Substitutions in a minibinder against a 4Fe-4S ferredoxin-type protein

An aspartate sat beside exposed isoleucine and leucine side chains on a helix of the target, a 4Fe-4S ferredoxin-type domain-containing protein from Eubacteriales. The site ran from the N-terminal loop across this helix to the start of the next, and the binder was an 82-residue minibinder. All structures were computed, and so was every judgment of whether a substitution helped, harmed or preserved binding; nothing was measured.

Target sequence: MKNDFRGNCVYCGHCQPCPSEIDIATVNKYMDIARLTPEHVPPSIKSHYQNLLHRGDECIGCRSCEKRCPFGVPVIENMAEASRVFGMGGNKASAE

Starting binder sequence: QHRIINLGGGMRIISYDIYRDYEDGFEVVTLFLKIDKGYIVKVMPYYKNDSLTIRTLSKNKEVKRFLNSDEFKRIVIEIIRQ

Structure prediction before any mutation:
Amino acid sequence: MKNDFRGNCVYCGHCQPCPSEIDIATVNKYMDIARLTPEHVPPSIKSHYQNLLHRGDECIGCRSCEKRCPFGVPVIENMAEASRVFGMGGNKASAE
Amino acid sequence: QHRIINLGGGMRIISYDIYRDYEDGFEVVTLFLKIDKGYIVKVMPYYKNDSLTIRTLSKNKEVKRFLNSDEFKRIVIEIIRQ
């Protein structure tokens, strides 16, 4: 079977475990959606992201996920970009 | 759902899995296609100004040509409408 997914998350979960417990596949999915319409990111996606237990700004850059990923997804970069697009986790206690 | 489609280059769709997300009236579709010669590809079709755009990161020239073909786009439209 030949996979043509280089650099592209397929939401398989093989990147886990993450020491910060980030749901990497879900964050990657929200980023894929945001990238379709970067001039108008759906507010519901931003809300879903802000309701995650652990968000992209909790990434410690350990690279374990990228070593496990068979498709070369730039996970650390994606977590940082998610923080820029959807917001930093500093509002976690006040995000209602 | 299986569809076998011969598109002039001998490449065909063997099967597909479809995932739909619905965000603020914006439907997002992700297709994982098994195509001829055992390739599995990810495509994200979406409408911009009523025009269908196919987003893929495939680096294989034959695969990219197939995914950009009018016949493939027509089939994607049928799949999305289901």

In the starting model, the binder's fourth strand paired with the backbone of target K2 and D4, and binder K42 reached that helical aspartate, D32. Binder V28, M44 and Y46 covered target I33 and L36, while an acidic binder loop met target S44. This design was the first baseline, and each candidate was built on, and compared with, the best design up to that point.

1. Were the binder to take on K34E, the predicted result would be a large improvement in binding. On the third strand, K34 had only grazed target M1, and the glutamate found no steady partner. Elsewhere, binder D17 replaced D21 in the salt bridge to target K29, and binder Y19 settled against target I33 and I45. Reversing the charge may have favored a better seating of the sheet, though the local contacts did not explain the gain. K34E entered the baseline.

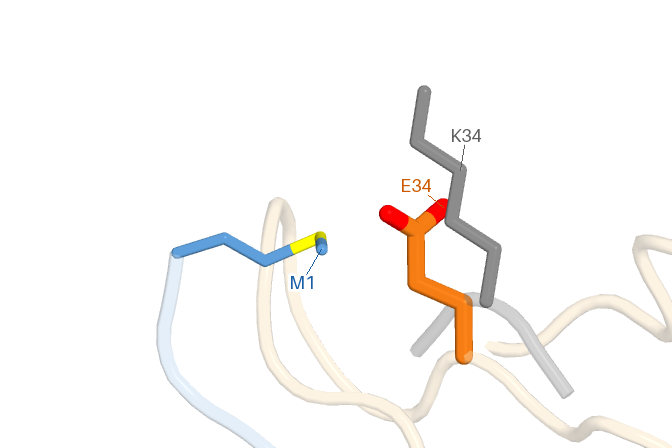
K34E near target M1, with the old side chain in gray, the new one in orange and target residues in blue. Throughout, dashed lines are the polar contacts of just the one model drawn; the discussion ignores those that don't recur across predictions.

2. The predicted outcome of I40W for engagement of the target was essentially no change. In the fourth strand, I40 had leaned on target F5 and made backbone hydrogen bonds to target K2 and D4. Tryptophan kept the F5 contact without those bonds, so its larger surface may have offset poorer strand pairing. The baseline kept I40.

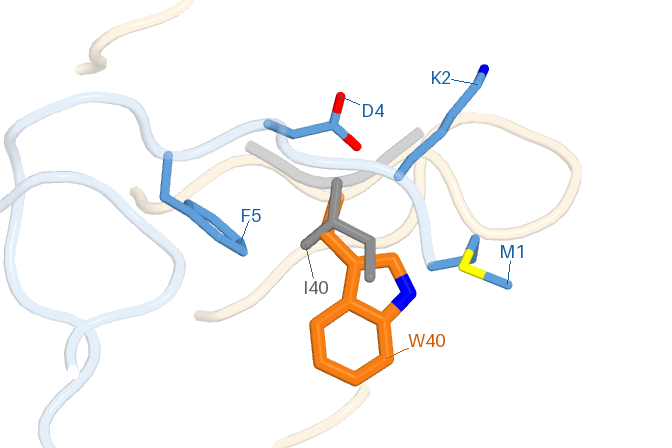
I40W with target M1, K2, D4 and F5.

3. Against the baseline, Y39F/K42L lowered the predicted affinity. Phenylalanine at 39 lay along target K2, N3 and D4 just as tyrosine had. K42, on the same strand, had rested against target F5 and Y11, hydrogen-bonded to Y11 and the C9 backbone, and formed a salt bridge with D32; leucine retained only the F5 contact. The missing amino group was the likelier cause, although the substitutions were not separated. Neither was kept.

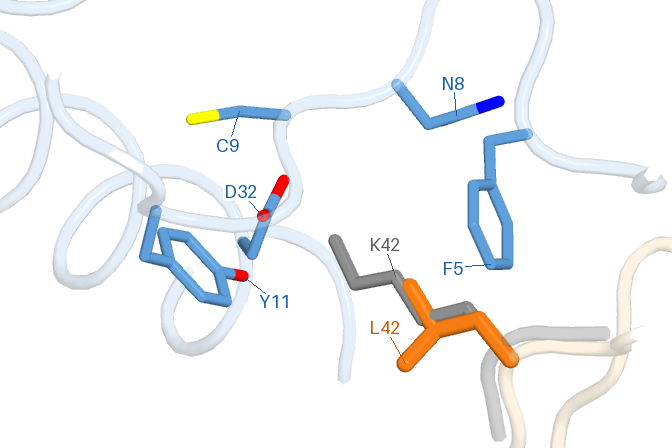
K42L with target F5, N8, C9, Y11 and D32.

4. The next candidate, K48Y, was computed to be neutral for binding. The lysine on the fifth strand had no stable contact, whereas tyrosine reached target T37 and H40. Binder V41 meanwhile lost touch with target D4. Extra surface at this edge of the site apparently brought no net benefit, and K48 stayed.

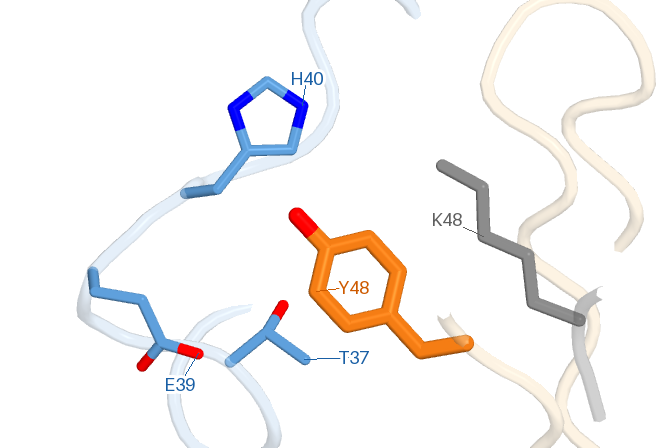
K48Y with target T37, E39 and H40.

5. Relative to the baseline, I40A gave a binder predicted to be about equivalent. Alanine preserved the backbone hydrogen bonds to target K2 and D4 and still touched F5, although binder V41 again left target D4. With both a much smaller and a much larger side chain tolerated, the particular shape of isoleucine seemed to contribute little. The baseline was unchanged.

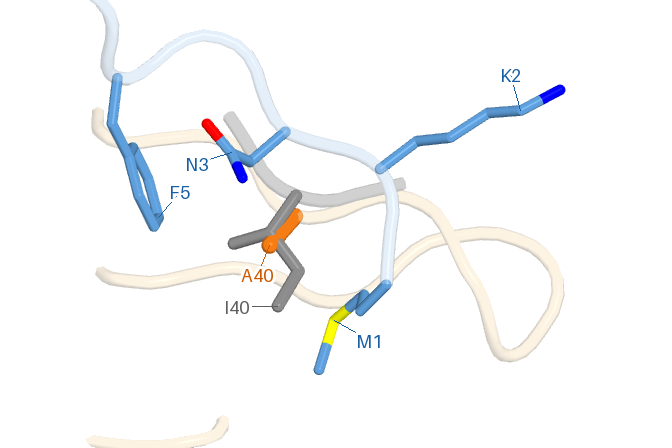
I40A with target M1, K2, N3 and F5.

6. With M44L/S58K in place, the binder was predicted to lose affinity. From its loop, M44 had stretched across target K29, D32 and L36, but the shorter, branched leucine reached only L36. In another loop, K58 exchanged the serine's hydrogen bond to target D4 for a salt bridge. Binder K42 also lost its hold on target F5 and its hydrogen bond to Y11, and binder I40 its backbone bond to target K2. The new charge pair evidently did not compensate, but the blame could not be divided, and both substitutions were dropped.

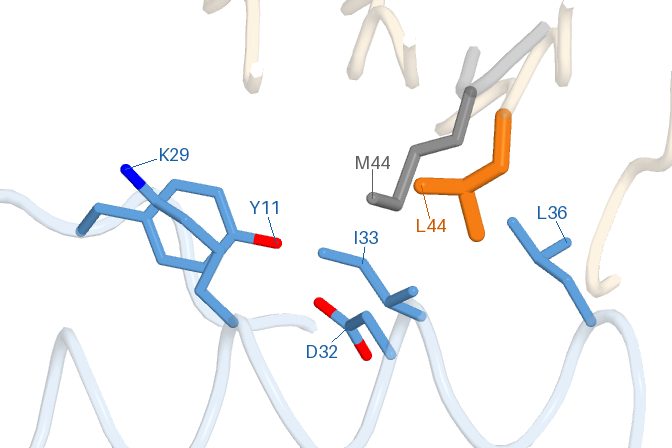
M44L with target Y11, K29, D32, I33 and L36.

7. The computed outcome of D24R was a large loss of binding. The loop aspartate had hydrogen-bonded to the side chain and backbone of target S44, near the start of a helix, where exposed amide groups generally welcome a carboxylate. A long, positive arginine would suit such a place poorly. That remained an inference, because the candidate could not be placed reliably on the target. D24 was retained.

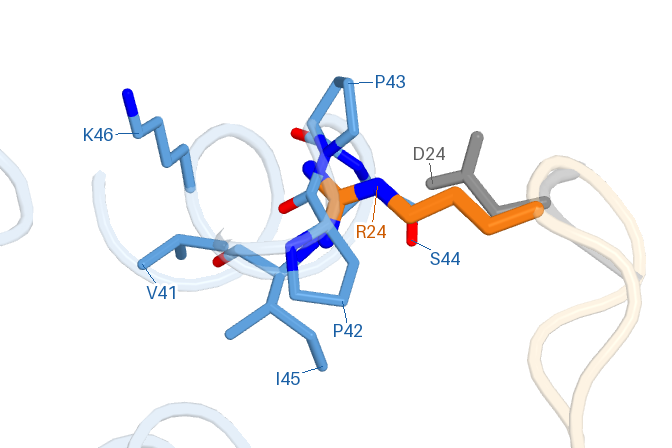
D24R laid onto the earlier design's pose, with target V41, P42, P43, S44, I45 and K46.

8. Compared with the baseline, G38A/I40L raised the predicted affinity. A38 kept the glycine's backbone hydrogen bond to target K2. L40 also bonded to K2 and, while giving up the bond to D4, lay against target M1 as well as F5. Leucine may have fitted these hydrophobic side chains better, and alanine may have stiffened the strand, but neither was tested alone. Both were carried forward.

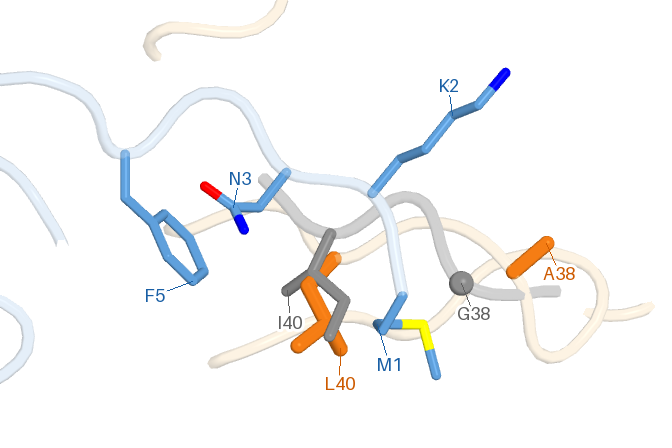
G38A/I40L with target M1, K2, N3 and F5.

9. The I4P candidate was judged neutral for predicted binding. Neither side chain at this loop position made lasting contact with the target. Elsewhere, binder Y19 moved its hydrogen bonding from target H48 to S44 and the I45 backbone, and binder D24 released S44, suggesting that these polar arrangements were roughly interchangeable. Proline was not adopted.

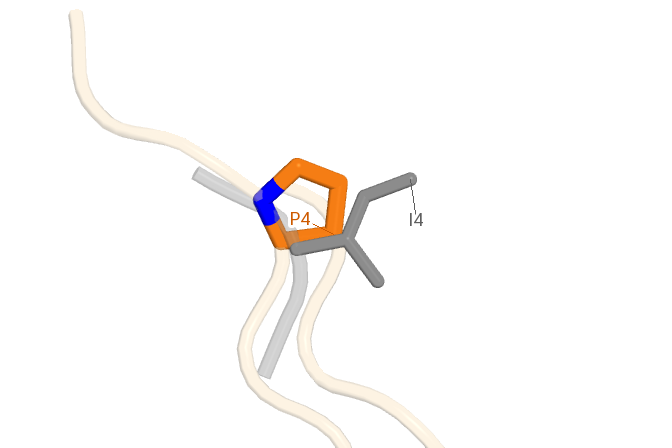
I4P, with no target residue close enough to be drawn.

10. Relative to the baseline, L40Y/K42L made a poorer binder by prediction. Y40 touched target F5 and V10 but lost M1 and the backbone bond to K2. L42 sat against target Y11, D32 and L36, with none of the lysine's hydrogen bonds or its salt bridge. Placing a hydrocarbon beside the D32 carboxylate was probably costly, though weaker strand pairing could also have contributed. The pair was set aside.

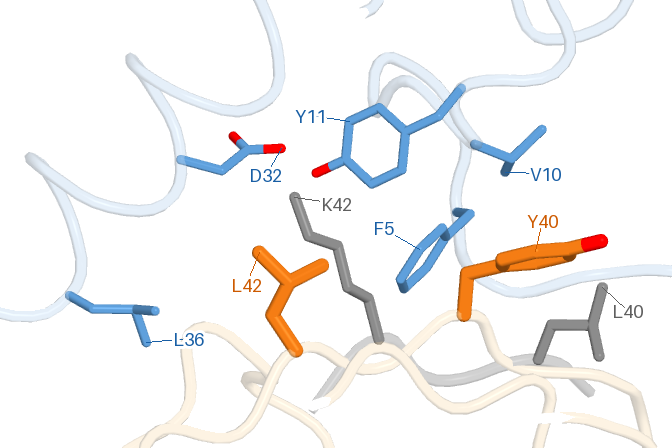
L40Y/K42L, with the old binder laid onto the new pose and target F5, V10, Y11, D32 and L36 drawn.

11. Were the binder to carry T53V, no real change in binding would be expected. On the sixth strand, neither threonine nor the similarly shaped valine engaged the target steadily. Binder Y19 and D24 rearranged as they had with I4P, and binder D21 came against target S44, with no net effect. T53 remained.

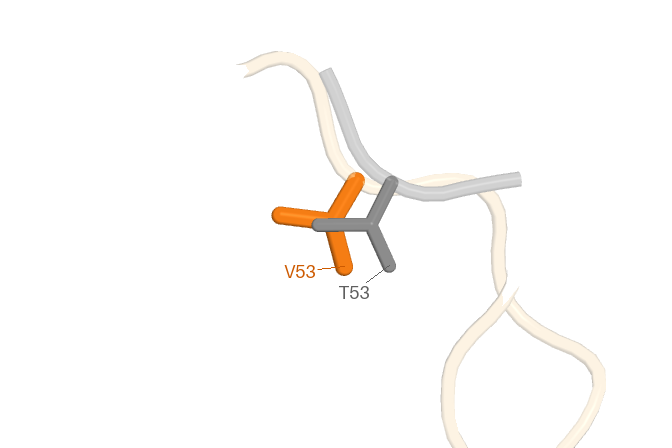
T53V, with no target residue close enough to be drawn.

12. For K42F, the predicted outcome was a large loss of binding. Phenylalanine preserved the contacts with target F5 and Y11, but could neither donate hydrogen bonds to Y11 and the C9 backbone nor pair with D32. Here position 42 changed alone, giving the clearest sign that this pocket needed the lysine's charged tip as well as its hydrocarbon stem. The baseline kept K42.

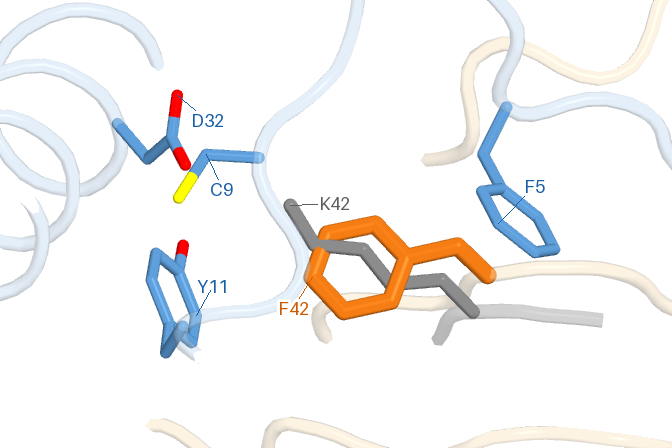
K42F with target F5, C9, Y11 and D32.

13. Set against the baseline, L57R/E78D increased the modelled affinity. The loop leucine had simply rested on target N8; arginine kept that contact and added a hydrogen bond, a natural match for an asparagine. Position 78, in the second helix, had no steady target contact in either form. Binder D24 again let go of target S44 as Y19 took it up. The arginine was the more plausible source of the gain, without being isolated, and both substitutions joined the baseline.

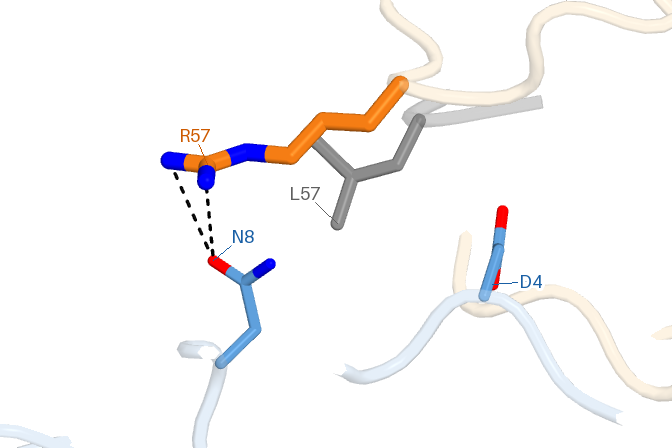
L57R with target D4 and N8.

14. The Y46M/K48Y candidate was predicted to destabilize the complex. On the fifth strand, methionine still touched target L36 and T37 but lacked the tyrosine's hydrogen bond to the L36 backbone. Y48 found no steady partner this time, and binder Y19 lost contact with target H48. Since K48Y had been neutral on an earlier baseline, suspicion fell mainly on Y46M. Neither was retained.

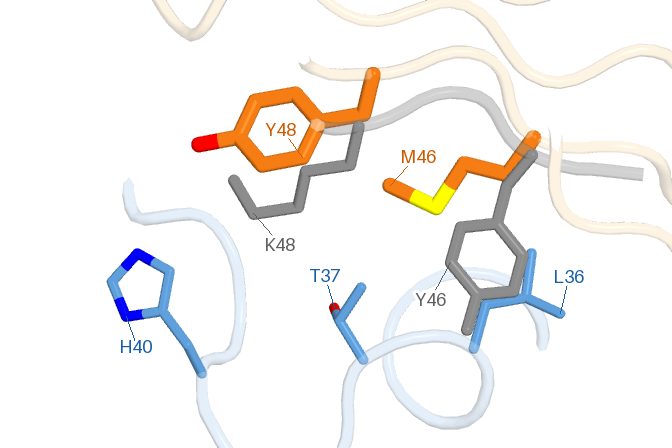
Y46M/K48Y with target L36, T37 and H40.

15. Relative to the baseline, F26A made the binder a better predicted partner for the target. The third-strand phenylalanine had lain against target I33 and P42, whereas alanine only brushed P42. Binder D21 now reached target P42 and P43 and hydrogen-bonded to the S44 backbone, although binder Y19 lost its bond to S44 and Y46 slipped off target L36. Removing the ring probably let the neighboring strand approach the helix start more closely. F26A was carried forward.

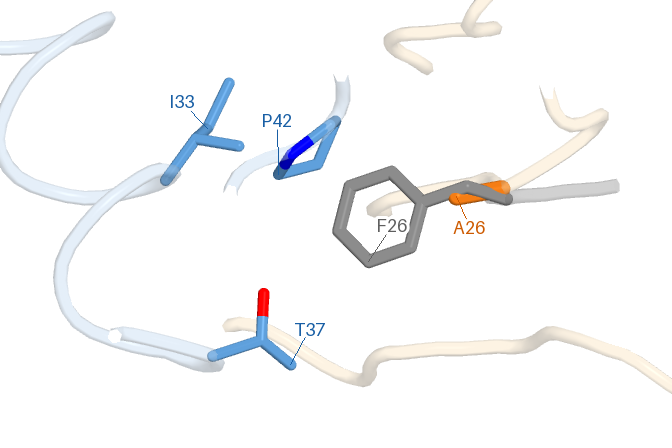
F26A with target I33, T37 and P42.

16. If the binder took on A38G/L40V, a large loss of binding would be expected. The local contacts did not explain it: both positions still bonded to the target K2 backbone, and valine still touched M1 and F5. Farther away, binder D21 lost target P43 and binder Y22 lost target S44, hinting at a shift of the whole sheet. Glycine's flexibility, valine's shape or both could have been responsible, and A38 and L40 stayed.

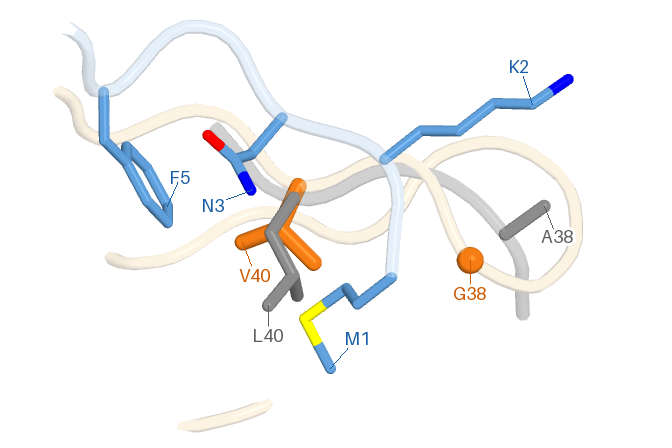
A38G/L40V with target M1, K2, N3 and F5.

17. The outcome computed for Y19D/T53V was a large drop in binding. From the second strand, Y19 had spanned target I33, I45 and H48 and hydrogen-bonded to the I45 backbone. Aspartate gained a salt bridge to target K29 but kept only I33 of those partners, and binder D21 and Y22 lost contacts along target P42 to S44. Position 53 remained out of contact, and T53V had earlier been neutral, so the missing aromatic side chain was the probable cause. The candidate was discarded.

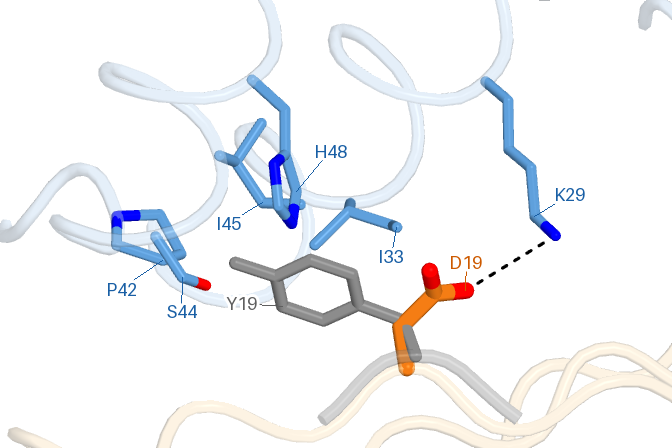
Y19D with target K29, I33, P42, S44, I45 and H48.

18. Measured only against the baseline model, P45A lowered the predicted affinity. Neither residue at this loop position contacted the target steadily. Binder Y22 and E23 lost backbone hydrogen bonds to target S44, and binder F32 left target Y11, despite new hydrogen bonds from binder Y19, Y39 and K42. Proline may have held the loop between binder M44 and Y46 in a useful shape, an indirect effect that the contacts could not establish. P45 was kept.

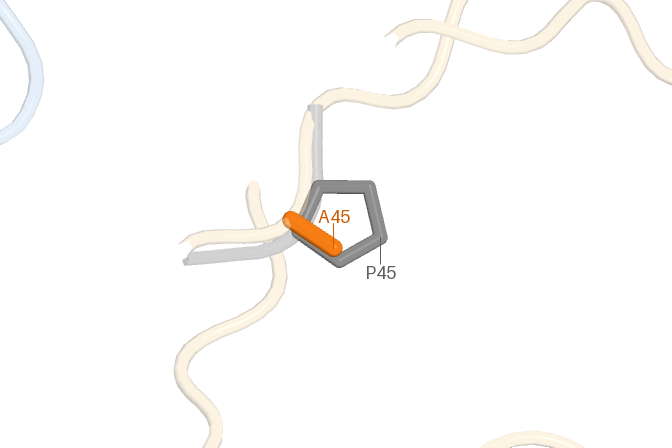
P45A, with no target residue close enough to be drawn.

The best design overall was candidate 15, carrying F26A/K34E/G38A/I40L/L57R/E78D. It was predicted to bind far better than the starting design, and its interface was modelled with confidence.

Final binder sequence: QHRIINLGGGMRIISYDIYRDYEDGAEVVTLFLEIDKAYLVKVMPYYKNDSLTIRTRSKNKEVKRFLNSDEFKRIVIDIIRQ

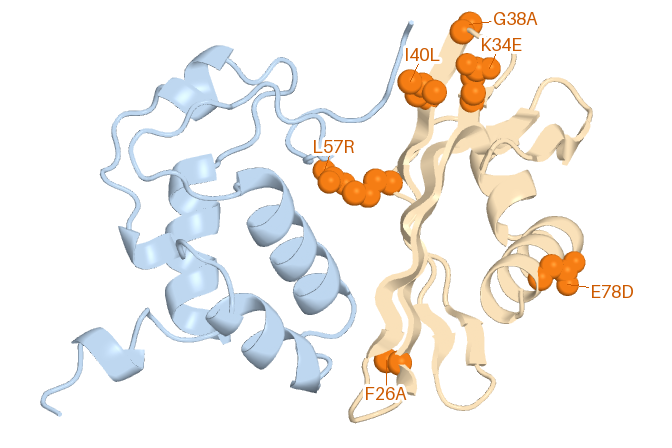
The final complex, with the target in pale blue, the binder in pale orange and side chains that differ from the start as orange spheres.

The predictions favored, most clearly, a lysine at binder position 42 to serve target D32, Y11 and the C9 backbone together; every candidate with a hydrophobic residue there fared worse. Around it, they favored nonpolar cover: F32 over target F5, V10 and Y11, and V28 and a long, flexible M44 over target I33 and L36. Along the target's N-terminus, the preferred strand paired with K2 and combined A38 with L40. Position 40 had tolerated both alanine and tryptophan, but the G38/V40 combination was one to avoid.

At the other end of the site, the models favored tyrosine at 19 across target I33, I45 and H48, a small residue at 26, and an acidic stretch from 21 to 24 around target P43 and S44, with no arginine at 24. Binder D17 paired with target K29, and R57, introduced together with D78, offered a hydrogen bond to target N8. Glutamate was preferred to lysine at 34, and P45 and probably Y46 were best left alone. Added contacts were not enough in themselves: candidates that gained a salt bridge while giving up broad packing were predicted to bind less well.